# Editing a nanobody against a Copia-like N-terminal domain protein

The target is a retrotransposon Copia-like N-terminal domain-containing protein from Pentapetalae.

Target sequence: MAIVNLLPPSKGDHPGHLLVPIKLNRTNYPYWSKSMIHALTAKNKIGFINGSIEQPSEKDQPTEYTLWNQRNNMILSWLTHSVEPDLAKGVIHAKTAYQVWEDFKDQFS

Starting nanobody, numbered sequentially along the chain: QVQLVESGGGLVQAGDSLTLSCAASGRTSSVFRMGWFRQHPGKEREFVASISRRGRVTYYADSVKGRFTISRDDVKNMVYLQMNSLKPEDTAVYYCAAIRAIVGTIRPELYDYWGQGTQVTVSS

Predicted starting complex, target first:
């Protein structure tokens, strides 16, 4: 796992921040997904939605898990704020940003 | 409104296989994810498996992973649970459930529609 992906959140990394200019609805996935990919890539967080940054074992790697979990939860918050309310059900209860991304991709791509 | 009807339950021996079916009818276009829960005697409902609308994203409870397979046929509005290598501890009432959310969840309180259940009994 790249060390830069586990660094503390940057100044612009706020859980309540709206990462893209629009919220996901049932008609705009191609634009929304490209915008989200650009935003997450710019923040060096794309690995959380493409699977390249895997969840560490909480028992075997507790420090790595804590740092990973902080980032994962931050991205989950960004995803929650990036979708229209009628699509947000389940997002706020999801365990990983990766699963949320894969579920939206399955539905809309 | 969506109706869910389970079938395929019954009495089997340990080691046997069984396939549960769930037929969905009504306004199914609003249903994005379907799944199975089970309820052991005296216990609360627990998650078994779920499948995305297009069938590509599946989740399984650890206790059934490798033995159970969820699948669906969107043309027939059917969801299936193939249960292999059944154990006495798999004995439960199995419920089909559907949720209007795209993102999967193991939390039964978030599911919008439920079947009436089908009994599976696995004797030793």
């Amino acid at each position: 796992m790249a060390i830069v992906n586990l660094l503390p959140p940057s100044k612009g990394d706020h859980p309540g921040h709206l990462l893209v200019p629009i919220k996901l609805n049932r008609t705009n996935y191609p634009y929304w997904s490209k915008s989200m990919i650009h935003a997450l890539t710019a923040k060096n967080k794309i690995g959380f939605i493409n699977g390249s940054i895997e969840q560490p074992s909480e028992k075997d790697q507790p420090t790595e898990y804590t740092l990973w979990n902080q980032r994962n939860n931050m991205i989950l918050s960004w995803l929650t704020h990036s979708v229209e309310p009628d699509l947000a059900k389940g997002v706020i209860h999801a365990k990983t940003a990766y699963q949320v991304w894969e579920d939206f991709k399955d539905q809309f791509s | 409104q969506v109706q869910l009807v389970e079938s395929g339950g019954g009495l089997v021996q340990a080691g046997d296989s069984l396939t549960l079916s769930c037929a969905a009818s009504g306004r199914t276009s609003s249903v994005f994810r379907m799944g199975w829960f089970r309820q052991h005697p005296g216990k609360e409902r627990e998650f078994v498996a779920s499948i995305s609308r297009r069938g590509r994203v599946t989740y399984y409870a650890d206790s059934v992973k490798g033995r159970f397979t969820i699948s669906r046929d969107d043309v027939k509005n059917m969801v299936y649970l193939q249960m292999n290598s059944l154990k006495p501890e798999d004995t439960a009432v199995y419920y089909c459930a559907a949720i209007r959310a795209i993102v999967g969840t193991i939390r039964p309180e978030l599911y919008d529609y439920w079947g009436q259940g089908t009994q599976v009994t696995v004797s030793s």

All structures and binding changes here come from computational modelling, not from measurement.

## Design 1: F32W, R54Q, G55A, V103T

In the starting binder, Phe32 rests on target Gln107, Arg54 lies against target Asp106 and hydrogen-bonds to the Ser109 backbone, and Gly55 has no lasting contact. Binder Val103, in CDR3, sits among target Gly90, Val91, Val100 and Phe104.

Predicted binding is weaker, so the start remains the running best. The variant has no reliable pose from which to read contacts. Threonine's hydroxyl may suit that nonpolar patch poorly, though any of the four edits could contribute.

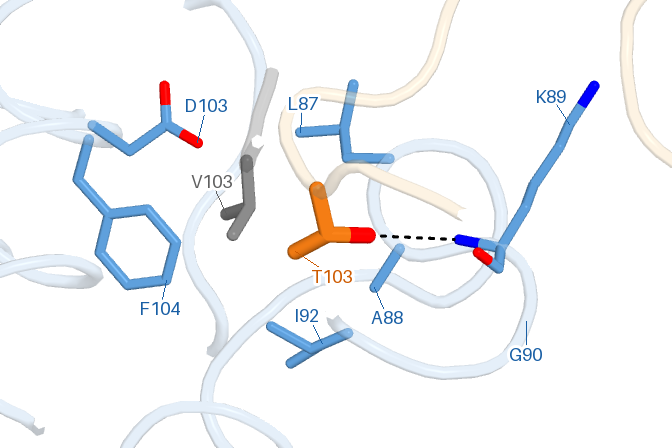
V103T near target Gly90, Asp103 and Phe104, with the old side chain gray, the new one orange and target residues blue. The close-ups each come from a single predicted structure, whose polar contacts are dashed; the text follows the consensus of the predictions, so the two can differ.

## Design 2: V31T, R53I

Binder Val31, in CDR1, makes no consistent contact, while Arg53, in CDR2, only grazes target Asp106 and Gln107.

This design ranks far higher and becomes the running best, carrying both edits forward. Binder Thr31 still has no steady partner, Ile53 just brushes target Gln107, and binder Val57 loses its packing on target Glu102. These contacts do not explain the gain. Perhaps replacing a long, flexible, poorly engaged arginine helps CDR2 settle, but the two edits cannot be separated.

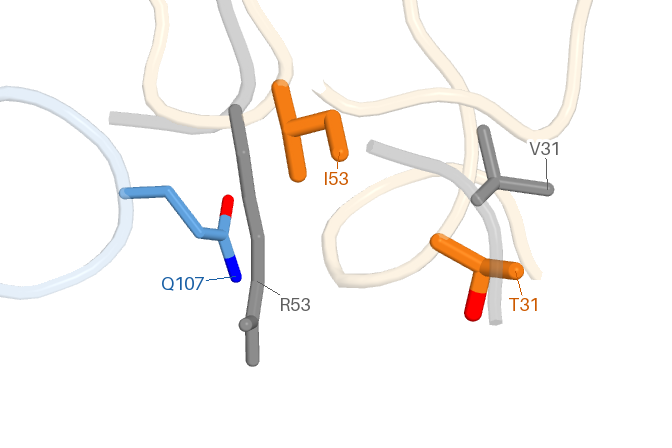
R53I and V31T, shown with target Gln107.

## Design 3: R33I, S52D, I53Q, V103L

Binder Arg33 forms a salt bridge with target Asp103, Ser52 hydrogen-bonds to target Asp106, and Ile53 skims target Gln107. Binder Val103 occupies the nonpolar patch.

The modelled interface deteriorates sharply against the running best, and the binder's placement becomes uncertain. Charge is a plausible cause, since the edits remove a positive partner from one target aspartate and put a carboxylate beside another. Leucine may also fit the patch less well than valine.

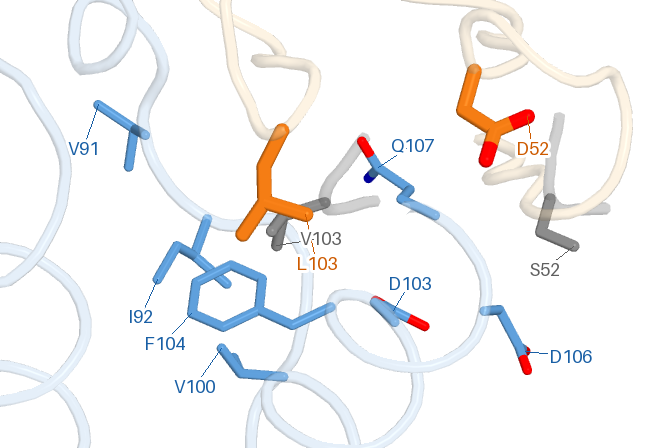
V103L and S52D, with target Val91, Val100, Phe104 and Asp106.

## Design 4: I53R, R107G

Binder Ile53, at the edge of target Gln107, reverts to arginine. Binder Arg107, which lies against target His93, loses its side chain.

Together the edits are predicted to destabilize the complex greatly, and no dependable pose emerges. The reversion may undo the earlier gain, while glycine would give up the histidine contact and could loosen CDR3.

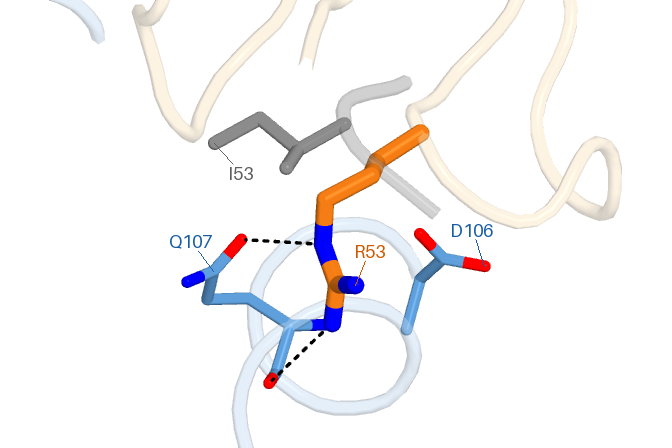
I53R beside target Asp106 and Gln107.

## Design 5: R33Y, I53V, R54I, Y59L

In the running best, binder Arg33 pairs with target Asp103. Binder Ile53 grazes target Gln107, while Arg54 packs against that glutamine and hydrogen-bonds to its backbone. Binder Tyr59 rests on target Gln99 and Asp103, hydrogen-bonding to the former's backbone and to the latter.

The variant ranks far below the running best. Its contacts cannot be assigned with confidence, but the edits remove both a charge and a hydroxyl that serve target Asp103, probably leaving that carboxylate poorly satisfied.

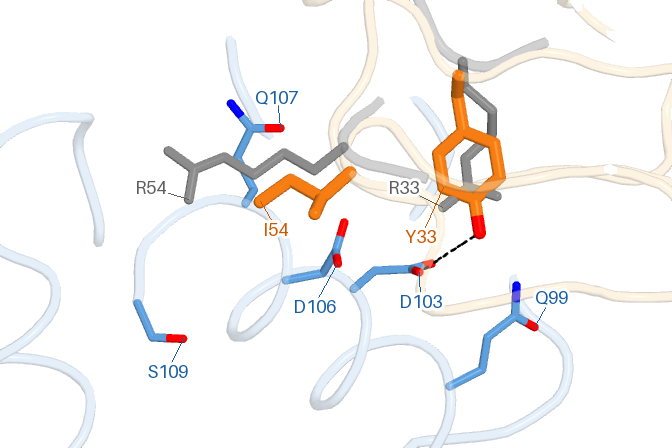
R54I and R33Y, with target Gln99, Asp103, Asp106 and Gln107.

## Design 6: T31I, V103T, R107E, P108E

On the binder, Thr31 and Pro108 have no stable target contacts, Val103 sits in the nonpolar patch, and Arg107 leans on target His93.

Predicted binding is much weaker, with no well-defined arrangement of the chains. A hydroxyl in the patch is again a suspect. Adding adjacent glutamates while removing a proline could also reshape CDR3.

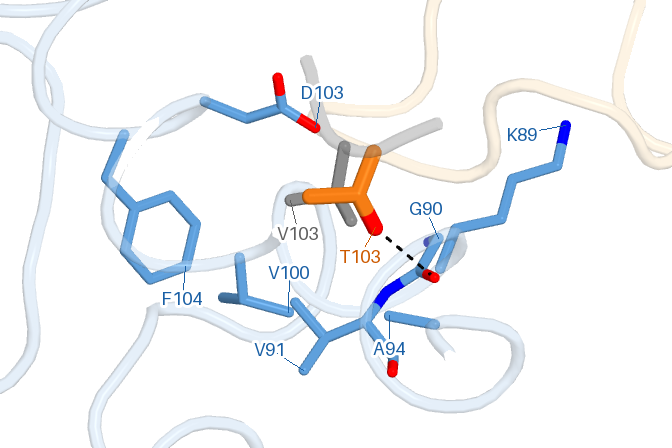
V103T among target Gly90, Val91, Val100 and Phe104.

## Design 7: Y59F, V103Y

Binder Tyr59 hydrogen-bonds to target Asp103 and the Gln99 backbone. Binder Val103 nestles against the helical surface formed by target Gly90, Val91, Val100 and Phe104.

This pair ranks far lower than the running best and cannot be placed reliably. Phenylalanine keeps the ring but cannot make those hydrogen bonds, and tyrosine may be too bulky for the valine's site. Either could account for the loss.

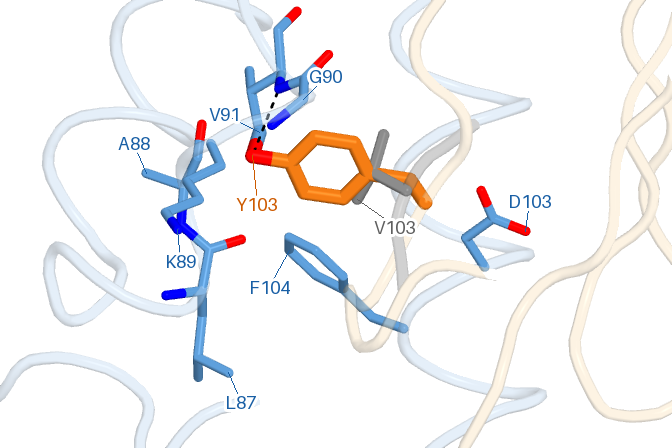
V103Y with target Leu87, Gly90, Val91 and Phe104.

## Design 8: R54H, R56M, V103E, I106L

Binder Arg54 engages target Gln107, and Arg56 holds target Asp106 through packing, a salt bridge and a hydrogen bond to its backbone. In CDR3, Val103 covers the nonpolar patch and Ile106 just reaches target Lys95.

The modelled interface deteriorates severely, leaving no trustworthy pose. Burying glutamate against nonpolar side chains is likely to be costly, and removing two arginines may reduce attraction to the target's acidic helix.

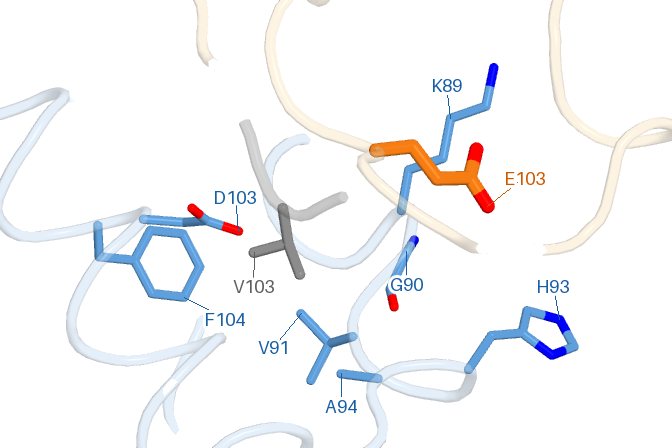
V103E laid onto the earlier design's pose, near target Gly90, Val91, Asp103 and Phe104.

## Design 9: I102L, V103T

Binder Ile102 packs against target Asp103, Phe104, Gln107 and Phe108. Its neighbour Val103 shares target Phe104, so the two make a continuous hydrophobic contact.

These edits are predicted to destabilize the complex substantially, and the new contacts are unresolved. Both roughly preserve size, which suggests that this surface is sensitive to branching at binder position 102, polarity at 103, or both.

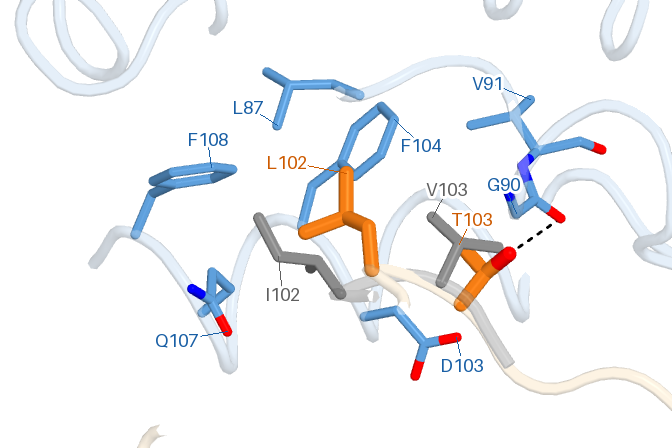
V103T and I102L, with target Val91, Phe104, Gln107 and Phe108.

## Design 10: I53R, G104T

Binder Ile53 lightly contacts target Gln107. Binder Gly104 uses its backbone to hydrogen-bond with target Gln99 and Asp103.

Predicted binding is far weaker than for the running best. Binder Arg53 now packs against target Gln107, and Thr104 keeps the bond to target Asp103 but loses the one to Gln99. Elsewhere, binder Ser52 and the Arg54 backbone gain contacts with target Asp106, and binder Val57 regains target Glu102. The added contacts evidently do not compensate. A side chain at binder position 104 may hinder the backbone's close approach, although the restored arginine could also be responsible.

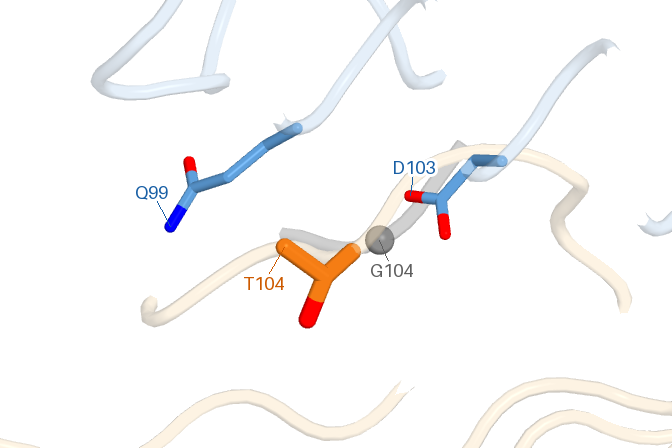
G104T beside target Gln99 and Asp103.

## Design 11: S52D, G104R

Binder Ser52 hydrogen-bonds to target Asp106, while Gly104 brings the CDR3 backbone up to target Gln99 and Asp103.

The design ranks much lower, and its binding geometry is uncertain. The new aspartate may be repelled by target Asp106, and arginine probably needs more room than the glycine site offers.

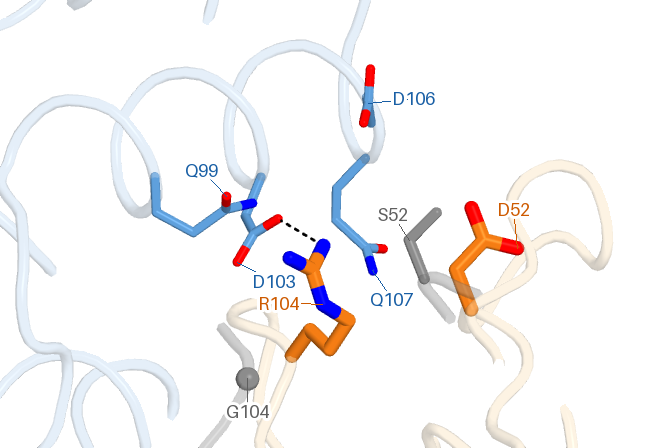
G104R and S52D, with target Gln99, Asp103, Asp106 and Gln107.

## Design 12: R33S, V57I, Y59H, L110H

Binder Arg33 and Tyr59 converge on target Asp103, with the tyrosine also reaching target Gln99. Binder Val57 rests on target Asp106, and Leu110 on target His93.

A large deterioration of the modelled interface follows, without a credible pose. As in design 5, weakened support for target Asp103 is a reasonable guess: serine cannot form the salt bridge, and histidine lacks tyrosine's reach.

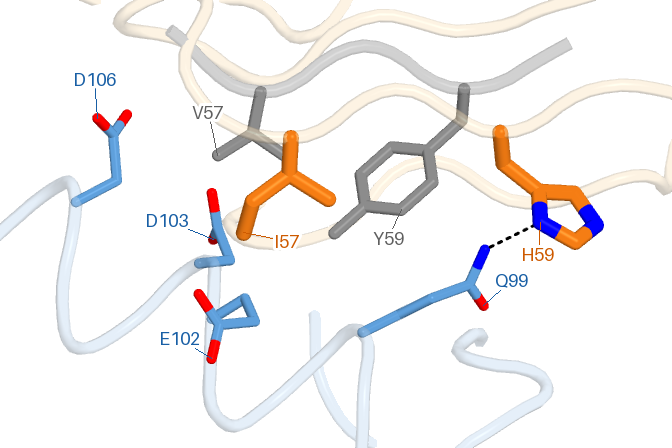
V57I and Y59H, with target Gln99, Glu102, Asp103 and Asp106.

## Design 13: V57I, Y59F, R100E, I102L

In CDR2, Val57 contacts target Asp106, and Tyr59 bonds to target Gln99 and Asp103. In CDR3, Arg100 brushes target Lys89, and Ile102 lies against the surface around target Phe104 and Phe108.

Predicted binding weakens greatly, and the model finds no convincing placement. V57I, Y59F and I102L have each appeared in another losing combination, but never alone. The missing tyrosine hydroxyl and altered hydrophobic shape are both plausible causes.

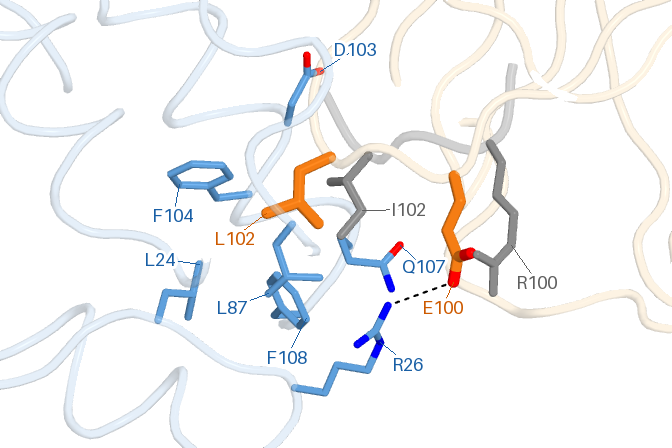
I102L and R100E, with target Arg26, Leu87, Phe104 and Phe108.

## Design 14: T105K, D112K

Binder Thr105 makes glancing contact with target Gly90 and His93. Binder Asp112 forms a salt bridge with target Lys89.

The two lysines are predicted to destabilize the complex strongly. No pose is secure enough to inspect, but D112K would turn an attractive pair into a repulsive one, and T105K may add crowding nearby.

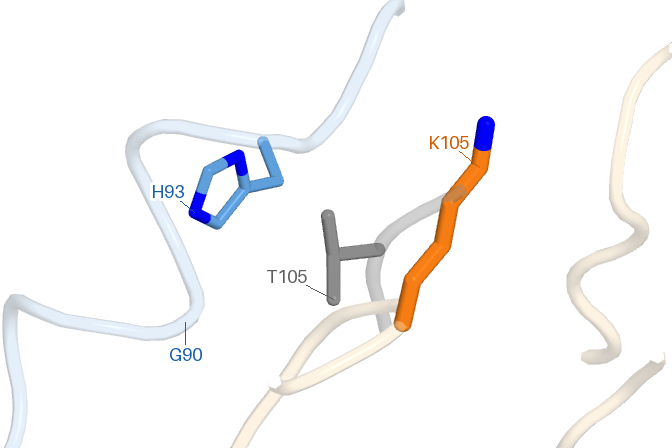
T105K beside target Gly90 and His93.

## Design 15: S52P, I53L, I99Y, R100N

Binder Ser52 hydrogen-bonds to target Asp106, and Ile53 skims target Gln107. Binder Ile99 packs against target Lys89, which binder Arg100 only grazes.

The modelled interface improves, and all four edits pass into the new running best. The new binder side chains touch little: Pro52 brushes target Asp106, Leu53 has no persistent contact, Tyr99 skims target Lys89 and Gly90, and Asn100 just reaches that lysine.

Their neighbours change more. The backbones of binder Arg56 and Val57 now hydrogen-bond to target Asp106, and binder Val103 adds packing on target Gln99. In exchange, binder Arg56 loses its salt bridge and its bond to the target Asp106 backbone, and binder Arg54 loses its bond to the target Gln107 backbone. Proline may favor a CDR2 shape that presents backbone groups to the aspartate, but no single edit can be credited.

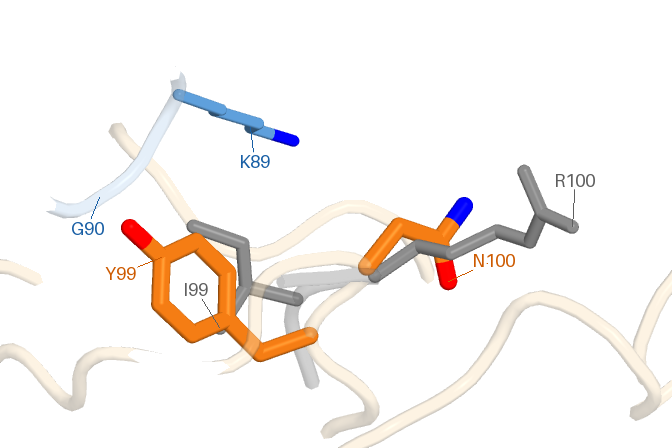
I99Y and R100N, with target Lys89 and Gly90.

## Design 16: G104E, L110Q

The backbone of binder Gly104 still bonds to target Gln99 and Asp103, and binder Leu110 lies against target His93.

This variant ranks far below the running best. Binder Gln110 retains the histidine contact, while Glu104 keeps only the backbone bond to target Asp103. Binder Ile102 trades packing on target Asp103 for Leu87, and packing on target Gln99 passes from binder Val103 to Tyr59. Binder Arg54 swaps its packing on target Gln107 for a backbone hydrogen bond.

Threonine at binder position 104 also lost the bond to target Gln99, suggesting that a side chain here displaces the loop. Glutamate may add repulsion from target Asp103, though L110Q could share the blame.

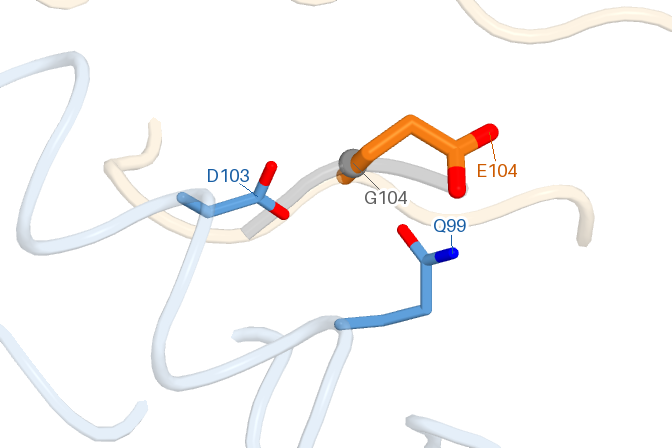
G104E beside target Gln99 and Asp103.

## The overall best: V31T, S52P, R53L, I99Y, R100N

Design 15 is the overall best, ranking far higher than the start with a confidently predicted interface.

Final sequence: QVQLVESGGGLVQAGDSLTLSCAASGRTSSTFRMGWFRQHPGKEREFVASIPLRGRVTYYADSVKGRFTISRDDVKNMVYLQMNSLKPEDTAVYYCAAYNAIVGTIRPELYDYWGQGTQVTVSS

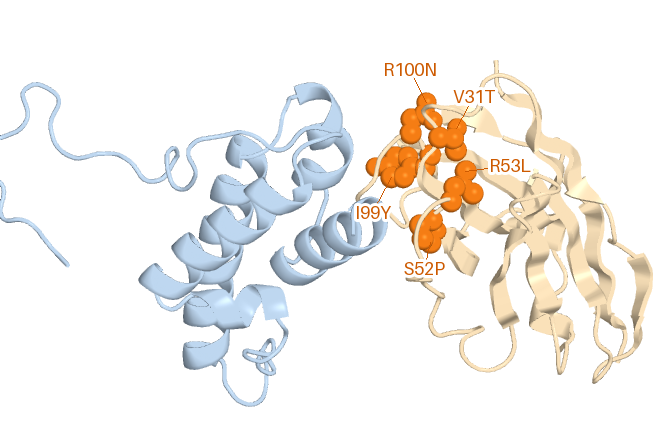
The whole final complex, with the target pale blue, the binder pale orange and side chains that differ from the start as orange spheres.

## What this target wants from a binder

The predictions favor a compact hydrophobic CDR3 tip, with binder Ile102 against target Phe104 and Phe108, and binder Val103 against target Gly90, Val100 and Phe104. Glycine at binder position 104 appears to let the backbone reach both target Gln99 and Asp103.

Around that tip, they favor a positive Arg33 and a hydroxyl-bearing Tyr59 on the binder to meet target Asp103, and an acidic binder Asp112 for target Lys89. Binder Leu110 covers target His93. In CDR2, the best design pairs Pro52 with an aliphatic residue at 53 and holds target Asp106 through the backbones of binder Arg56 and Val57, so a salt bridge there seems dispensable.

The predictions disfavor combinations that put polar or larger residues at binder position 103, leucine at 102, a side chain at 104, aspartate at 52 or lysine at 112, or that replace binder Arg33 or Tyr59. Because every design changes several residues, these preferences remain inferences from combined edits.